# Shaping a nanobody against Sm D3

The target is small nuclear ribonucleoprotein Sm D3 from Stramenopiles.

Target sequence: TVGVPISLLHEGEGRTVTVELKNGEVYRGHLAESEDSMNCQLSDVVLTQRDGQKAKLELVYVRGSQIKLVILPDILKNSPLLGKV

Starting nanobody, numbered sequentially along the chain: EVQLVESGGGVVQPGGSLRLSCAASGFTIAYYTLYWYRQAAGIERELIASIDTDGDTNYVDSVKGRFTISRDNSENTMYLQMNSLRAEDTGLYYCTAKAIGVWGDRSAEDVEYWGQGTLVTVSS

Structure prediction before any mutation:
Amino acid sequence: TVGVPISLLHEGEGRTVTVELKNGEVYRGHLAESEDSMNCQLSDVVLTQRDGQKAKLELVYVRGSQIKLVILPDILKNSPLLGKV
Amino acid sequence: EVQLVESGGGVVQPGGSLRLSCAASGFTIAYYTLYWYRQAAGIERELIASIDTDGDTNYVDSVKGRFTISRDNSENTMYLQMNSLRAEDTGLYYCTAKAIGVWGDRSAEDVEYWGQGTLVTVSS
């Protein structure tokens, strides 16, 4: 079974996420699939390189071993106090 | 060092307008859901507006139609345009950036950054 962190990653599937790699590159795109090893497949990706230059990629596979941090949308914990509709 | 700094607060008459700014340093706002909260003296801090990473906005009823949250990821800054201000809008306004982080070591945490607040006073 997987623990809470990996379960949260899987709940990010279908949403726009940000993946910061250990080398400083940042990938932002739709999380199409995530594996228990943290390998991630992203679609419609904007890559921000260390120098700030951006590249657009259609589909990217990112190995979990290279990942420093996956940032998931806070909407998984939306406040009930915000106006509904 | 991560920092959110609010500005643009001041004294304004009822019916007036102010534009608040929330400038971020040490991180990129593009990856976070952003919020404005306000706190009047003696009252709990109140969430008033949010804008997610896709640009979708939500507002509490008391500010709908009068306040507009926006983000400018290229300037690493969030804004709150406040129109038709009322006395009950007086308070300390805070910006916040929130996300859920999953680290490579398989730990997870709520990521939550707060600014120091900027004062808005609506007085006749």
């Amino acid at each position: 079974t997987v623990g809470v962190p990996i379960s949260l990653l899987h709940e990010g599937e279908g949403r726009t996420v940000t993946v910061e790699l250990k080398n400083g590159e940042v990938y932002r795109g739709h999380l199409a699939e995530s594996e228990d090893s943290m390998n991630c497949q992203l679609s419609d990706v904007v890559l921000t390189q260390r120098d700030g230059q951006k590249a657009k990629l259609e589909l990217v596979y990112v190995r979990g071993s290279q990942i420093k941090l996956v940032i998931l949308p806070d909407i998984l914990k939306n406040s009930p106090l915000l106006g509904k509709v | 060092e991560v920092q959110l700094v609010e500005s643009g607060g001041g004294v304004v008459q009822p019916g007036g307008s102010l534009r608040l700014s929330c400038a971020a340093s040490g991180f990129t706002i593009a990856y976070y859901t952003l919020y404005w909260y306000r706190q009047a003296a003696g009252i709990e801090r109140e969430l008033i507006a949010s804008i997610d990473t896709d640009g979708d906005t939500n507002y509490v009823d008391s500010v709908k139609g009068r306040f507009t949250i926006s983000r400018d990821n290229s300037e690493n800054t969030m804004y709150l345009q406040m129109n038709s201000l009322r006395a009950e809008d007086t308070g300390l306004y805070y910006c916040t950036a929130k996300a859920i982080g999953v680290w490579g070591d398989r730990s997870a945490e709520d990521v939550e950054y707060w600014g120091q607040g900027t004062l808005v006073t609506v007085s006749s």

All structures and binding outcomes here are computed predictions, not measurements.

## The CDR3 loop

The first step is A108Y, in the binder's CDR3 loop, where Ala108 rests against the target's Pro5. Predicted affinity rises, and the variant becomes the incumbent, the best design so far and the base for the next mutation. Tyr108 keeps the proline contact and also reaches Val4 and Leu8 on the same target helix. Its ring probably covers a hydrophobic patch that a methyl group leaves exposed.

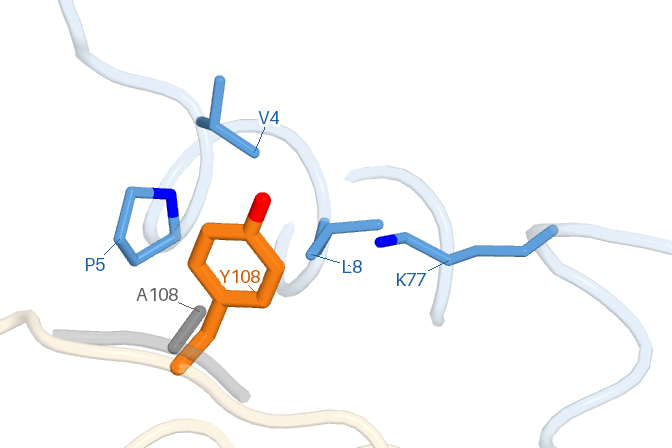
A108Y, with the old side chain in gray, the new one in orange, and target residues Val4, Pro5, Leu8 and Lys77 in blue. In every panel, a dashed line is a polar contact in that particular model; the text counts only contacts that most of the models share.

Next comes V102N. The binder's Val102 also sits against the target's Pro5, while its backbone hydrogen-bonds to that of Val70 in a target strand. The result is a large predicted loss, and valine stays. The variant cannot be placed reliably on the target, so any explanation is tentative, but a polar amide may be costly to bury in these greasy surroundings.

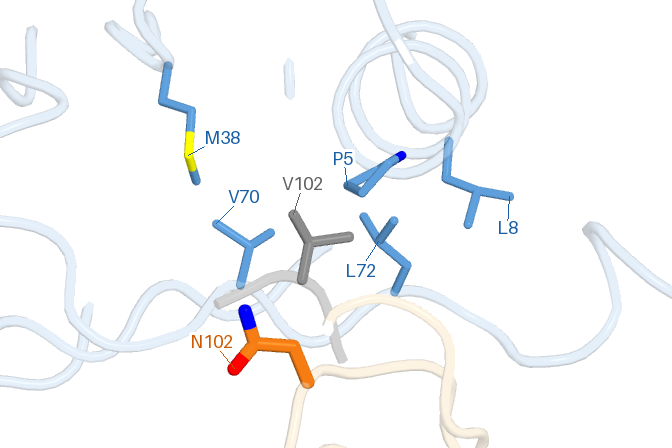
V102N laid onto the incumbent's pose, with target residues Pro5, Leu8, Met38, Val70 and Leu72.

G101V changes the neighboring glycine, which only grazes the target's Leu69 and Val70. This variant is predicted to bind more tightly and takes over as the incumbent. Val101 now lies against Leu69. The added hydrophobic contact may explain the gain, and a β-branched residue could also steady the extended backbone that runs along the target strand.

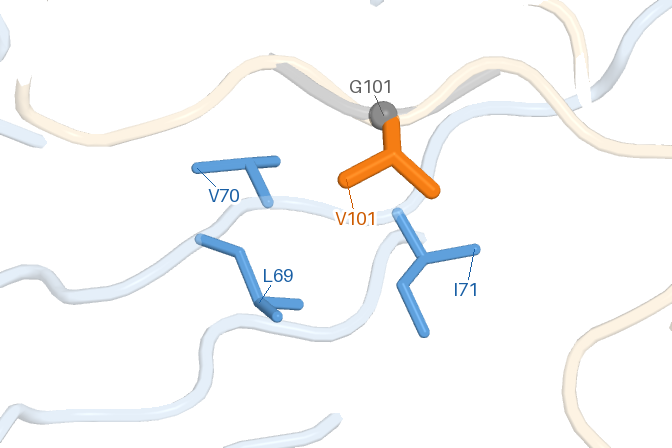
G101V beside target residues Leu69, Val70 and Ile71.

## Around the target's Arg28, Pro5 and Asp74

In CDR2, T53D replaces a threonine that hydrogen-bonds to the target's Arg28. Computed binding is about the same, so the mutation is not kept. Asp53 sits against Arg28 and forms a salt bridge with it, and the binder's Asp54 pairs with the same arginine. The cost of stripping water from these charges may cancel their attraction.

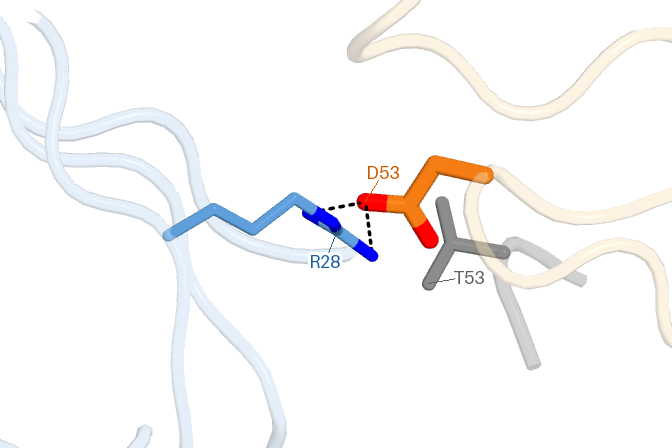
T53D next to the target's Arg28.

V102W returns to the CDR3 valine that touches the target's Pro5 and pairs with the backbone of Val70. Predicted affinity falls steeply, and the incumbent stands. No trustworthy bound arrangement emerges. Tryptophan is hydrophobic, so the likelier problem here is size: its indole may not fit while the backbones stay paired.

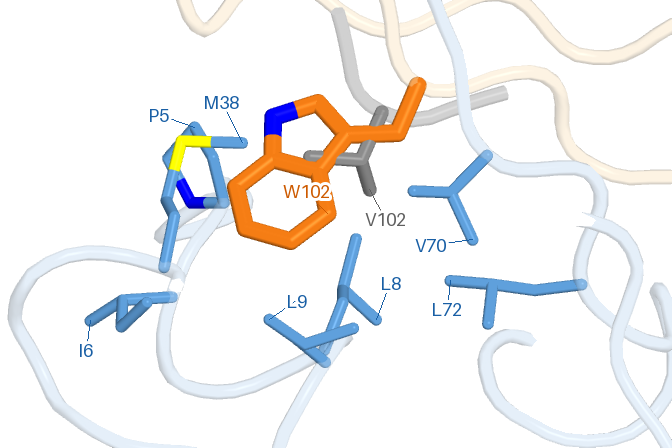
V102W among target residues including Pro5, Leu8, Leu9, Met38 and Val70.

Y35V alters a CDR1 tyrosine that leans on the target's Asp74 and hydrogen-bonds to it. The variant is predicted to bind worse and is set aside. Val35 makes no lasting contact with the target, presumably because it is too short to reach the aspartate and has no hydroxyl to offer it.

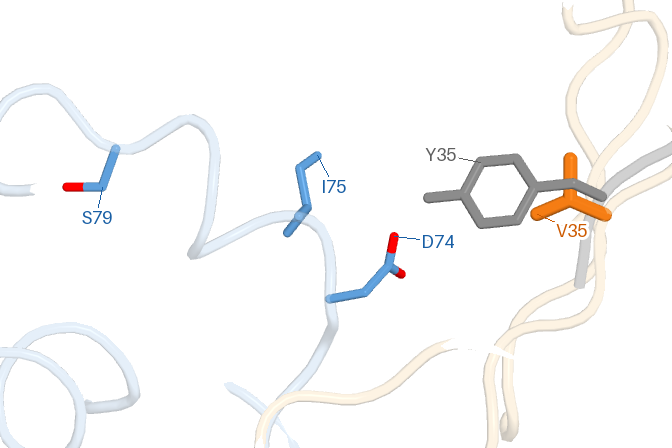
Y35V with target residues Asp74, Ile75 and Ser79.

Also in CDR1, Y31L swaps out a ring that lies across Thr18, Arg28 and Ile71 on the target's sheet. Computed binding goes down, so tyrosine remains. Leu31 holds only Ile71, and the binder's Val101 loses its contact with the target's Leu69. A broad, flat ring seems better able to span neighboring strands than a compact aliphatic group.

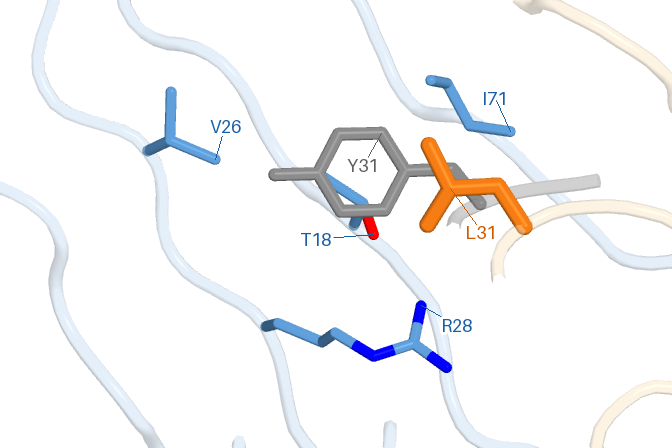
Y31L with target residues Thr18, Val26, Arg28 and Ile71.

The next step, V102L, again replaces the valine beside the target's Pro5 and Val70. Predicted affinity holds roughly level, and the incumbent keeps valine. Leu102 preserves the proline contact and the backbone hydrogen bond while extending to the target's Leu9 and Met38. Taken with asparagine and tryptophan, this suggests a site that suits a medium-sized aliphatic side chain, with no evident reward for extra reach.

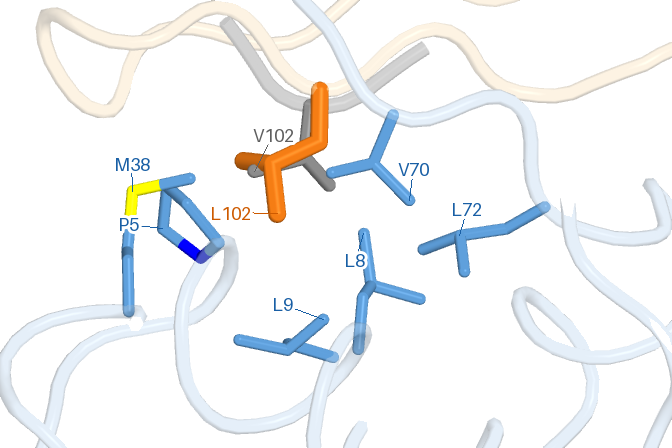
V102L among target residues including Pro5, Leu9, Met38 and Val70.

Y35I puts isoleucine in place of the tyrosine that bonds to the target's Asp74. This brings a predicted loss and is not carried forward. Like valine, Ile35 has no stable contact with the target. Both results point to a need for tyrosine's length, its hydrogen-bonding tip, or the two together.

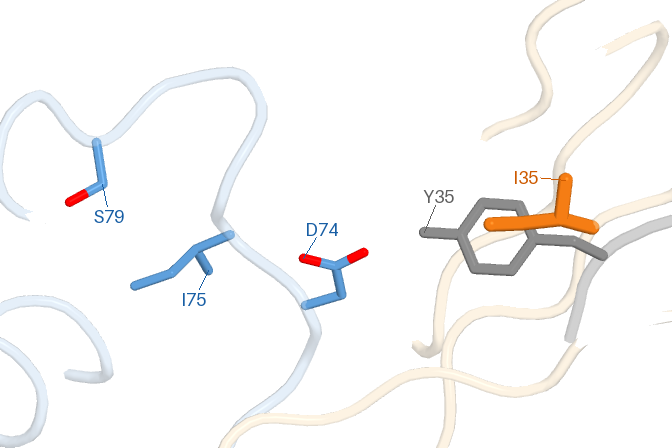
Y35I with target residues Asp74, Ile75 and Ser79.

At the base of CDR3, K98H changes a lysine that lies against the same target Asp74. The variant is predicted to bind more weakly, and lysine is retained. His98 touches Asp74 and adds the target's Lys77, so lost contact is not the explanation. Histidine is mostly uncharged at neutral pH, and it may give up a useful attraction to the aspartate.

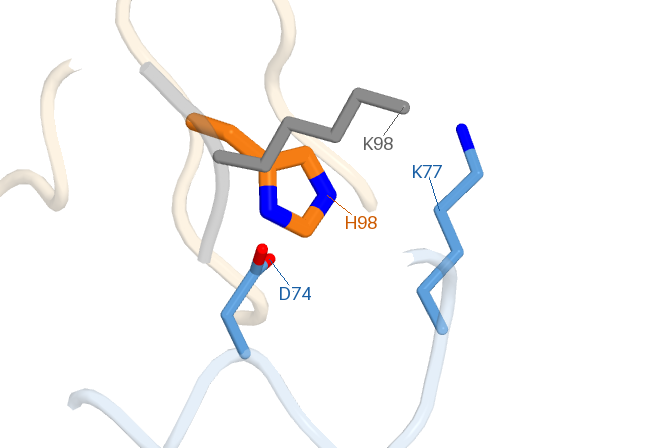
K98H beside target residues Asp74 and Lys77.

## CDR2 and the flanks of CDR3

N58D introduces a negative charge at a CDR2 position that has no persistent contact with the target. Computed binding is essentially unchanged, and so the incumbent stays. Asp58 finds no steady partner either, which is probably why the swap matters so little.

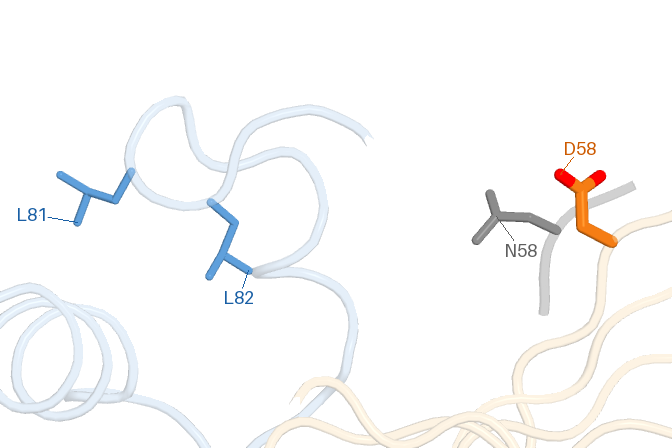
N58D with target residues Leu81 and Leu82.

A99G removes the methyl group from a CDR3 alanine that brushes the target's Ile71, Leu72 and Asp74. There is no clear predicted gain or loss, and alanine is kept. Gly99 still skims Leu72 and Asp74. Elsewhere, the binder's Tyr32 settles against Ile71, and its Thr53 gains a backbone hydrogen bond to the target's Arg28. The methyl appears dispensable, or these small adjustments make up for it.

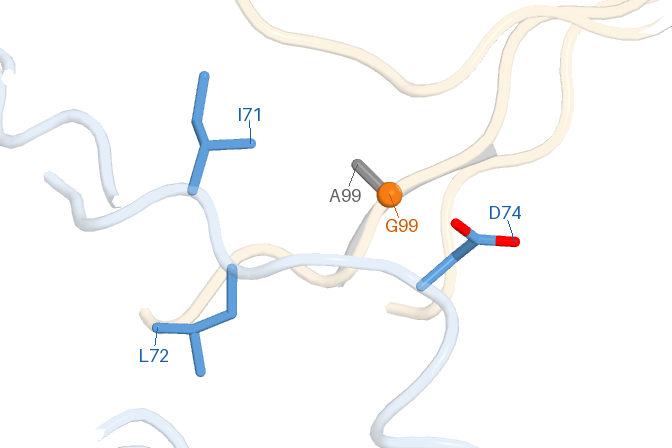
A99G beside target residues Ile71, Leu72 and Asp74.

Further along CDR3, R106L replaces an arginine that contacts the target's Ile6 and Met38 and hydrogen-bonds to the backbone of Ser37. Predicted affinity hardly moves, leaving the incumbent in place. Leu106 retains only Ile6. Arginine's other interactions may be worth little on balance, perhaps because holding a long, flexible side chain still has its own cost.

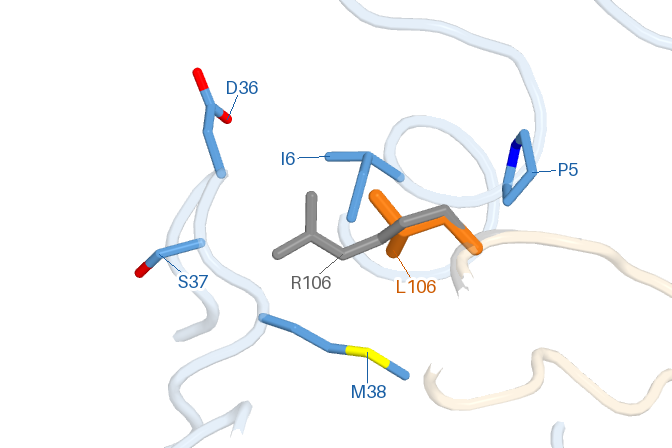
R106L with target residues Pro5, Ile6, Asp36, Ser37 and Met38.

A99W revisits the alanine in light contact with the target's Ile71, Leu72 and Asp74. Computed binding goes down sharply, and the mutation is dropped. Trp99 presses on Ile71, but the nanobody shifts on the target and its Tyr31 loses hold of that same residue. The indole probably needs more room than the original arrangement allows.

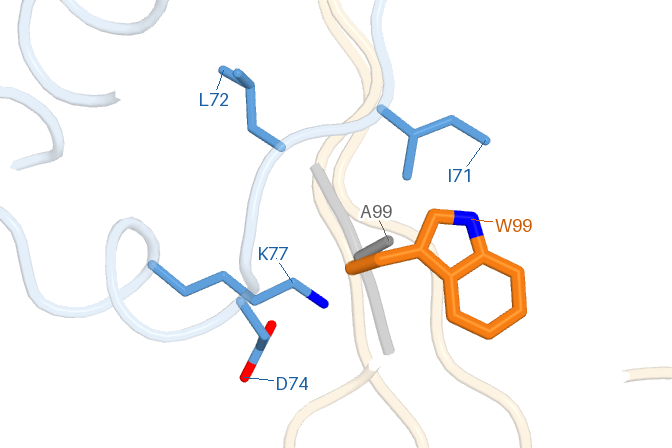
A99W with target residues Ile71, Leu72, Asp74 and Lys77.

## The target's sheet and Ser37 loop

Y31K puts lysine where the CDR1 tyrosine covers the target's Thr18, Arg28 and Ile71. Predicted affinity falls, so Tyr31 stays. Lys31 reaches Thr18 and Ile71 but not Arg28, whose positive charge may repel it. Leucine loses Arg28 too, which suggests that a ring resting against this arginine is part of tyrosine's value.

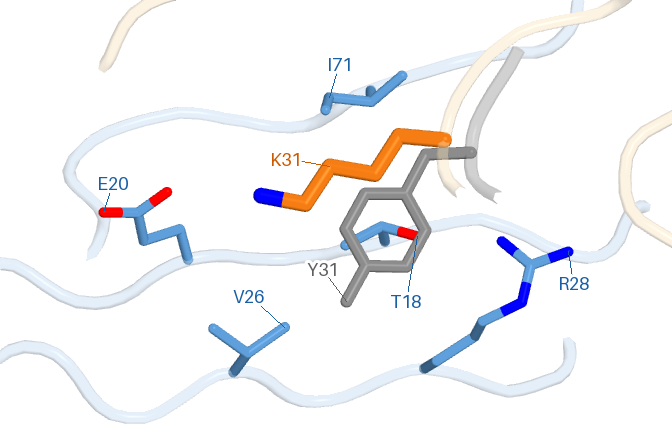
Y31K with target residues Thr18, Glu20, Val26, Arg28 and Ile71.

In CDR2, D54E lengthens an aspartate that only just reaches the target's Thr16. The variant is predicted to bind better and becomes the incumbent. Glu54 makes glancing contact with Thr16 and the target's Arg28, too little to explain the result clearly. One possibility is that the extra methylene brings the negative charge closer to the arginine.

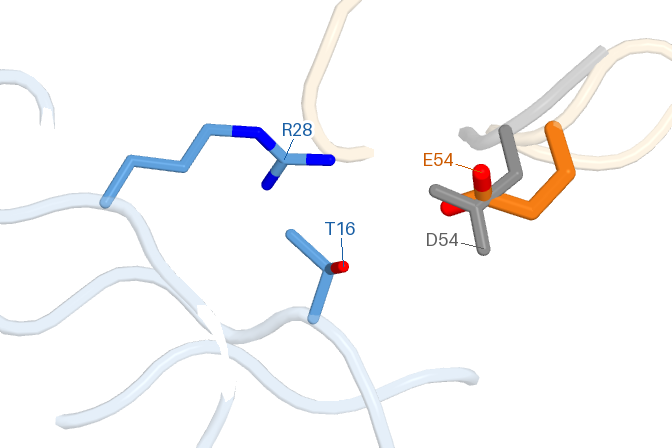
D54E beside target residues Thr16 and Arg28.

A99F places a phenyl ring on the alanine that skims the target's Ile71, Leu72 and Asp74. A large predicted loss follows, and the incumbent is unchanged. Phe99 meets Ile71, but the binder moves: its Thr33 loses a hydrogen bond to Asp74, and its Ile100 comes away from the target's Leu8 and Asp74. With glycine tolerated and both aromatics disruptive, space looks like the constraint at this position.

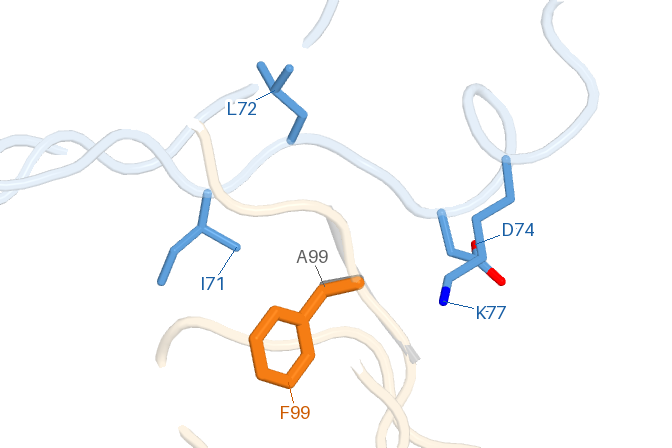
A99F with target residues Ile71, Leu72, Asp74 and Lys77.

R106Y exchanges the arginine that, in this incumbent, lies against the target's Ile6, Ser37 and Met38 and bonds to the Ser37 backbone. The variant is predicted to bind about as well and is not adopted. Tyr106 keeps Ile6, Met38 and the hydrogen bond. Since leucine does comparably without that bond, the site seems to accept varied side chains, all of which here reach Ile6.

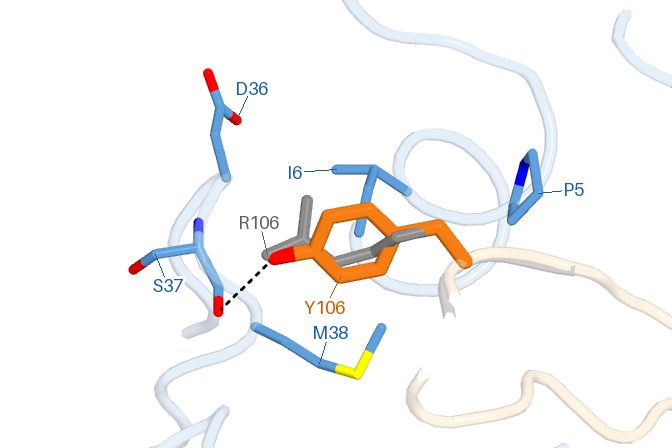
R106Y with target residues Pro5, Ile6, Asp36, Ser37 and Met38.

## The interface as a whole

The best design of the series carries D54E/G101V/A108Y and is predicted to bind far more tightly than the starting nanobody, with a confidently modelled interface.

Final sequence: EVQLVESGGGVVQPGGSLRLSCAASGFTIAYYTLYWYRQAAGIERELIASIDTEGDTNYVDSVKGRFTISRDNSENTMYLQMNSLRAEDTGLYYCTAKAIVVWGDRSYEDVEYWGQGTLVTVSS

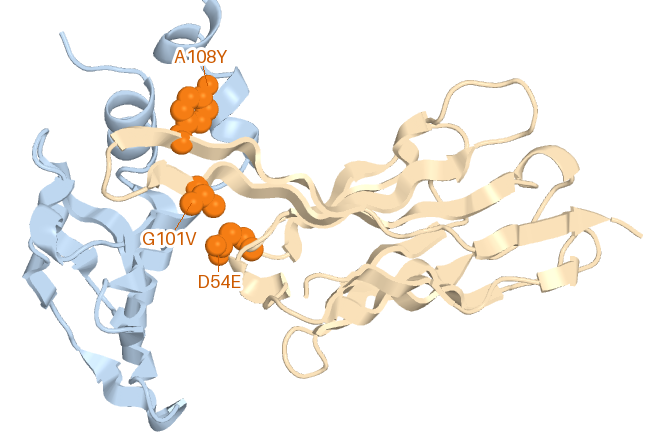
The final complex, with the target in pale blue, the binder in pale orange and the D54E/G101V/A108Y side chains as orange spheres.

The predictions favor a CDR3 that runs along the target strand, with binder residues Ile100, Val102 and Gly104 bonding backbone to backbone with the target's Leu72, Val70 and Lys68, respectively. Hydrophobic side chains surround that pairing. The binder's Val101 and Trp103 cover the target's Leu69, Tyr108 covers the helix around the target's Pro5, and position 102 suits valine or leucine.

Around this core, the predictions favor tyrosine at binder position 31 across the sheet, Tyr35 and Lys98 at the target's Asp74, and glutamate over aspartate at binder position 54, near the target's Arg28. Binder positions 53, 58 and 106 tolerate the substitutions tried.

The changes to avoid in the binder, by these predictions, are a bulky ring at 99, a polar or oversized residue at 102, aliphatic replacements for Tyr31 or Tyr35, lysine at 31 and histidine at 98. Extra contacts alone do not ensure a predicted gain: this target appears to want side chains that match its local shape and charge while leaving the backbone pairing undisturbed.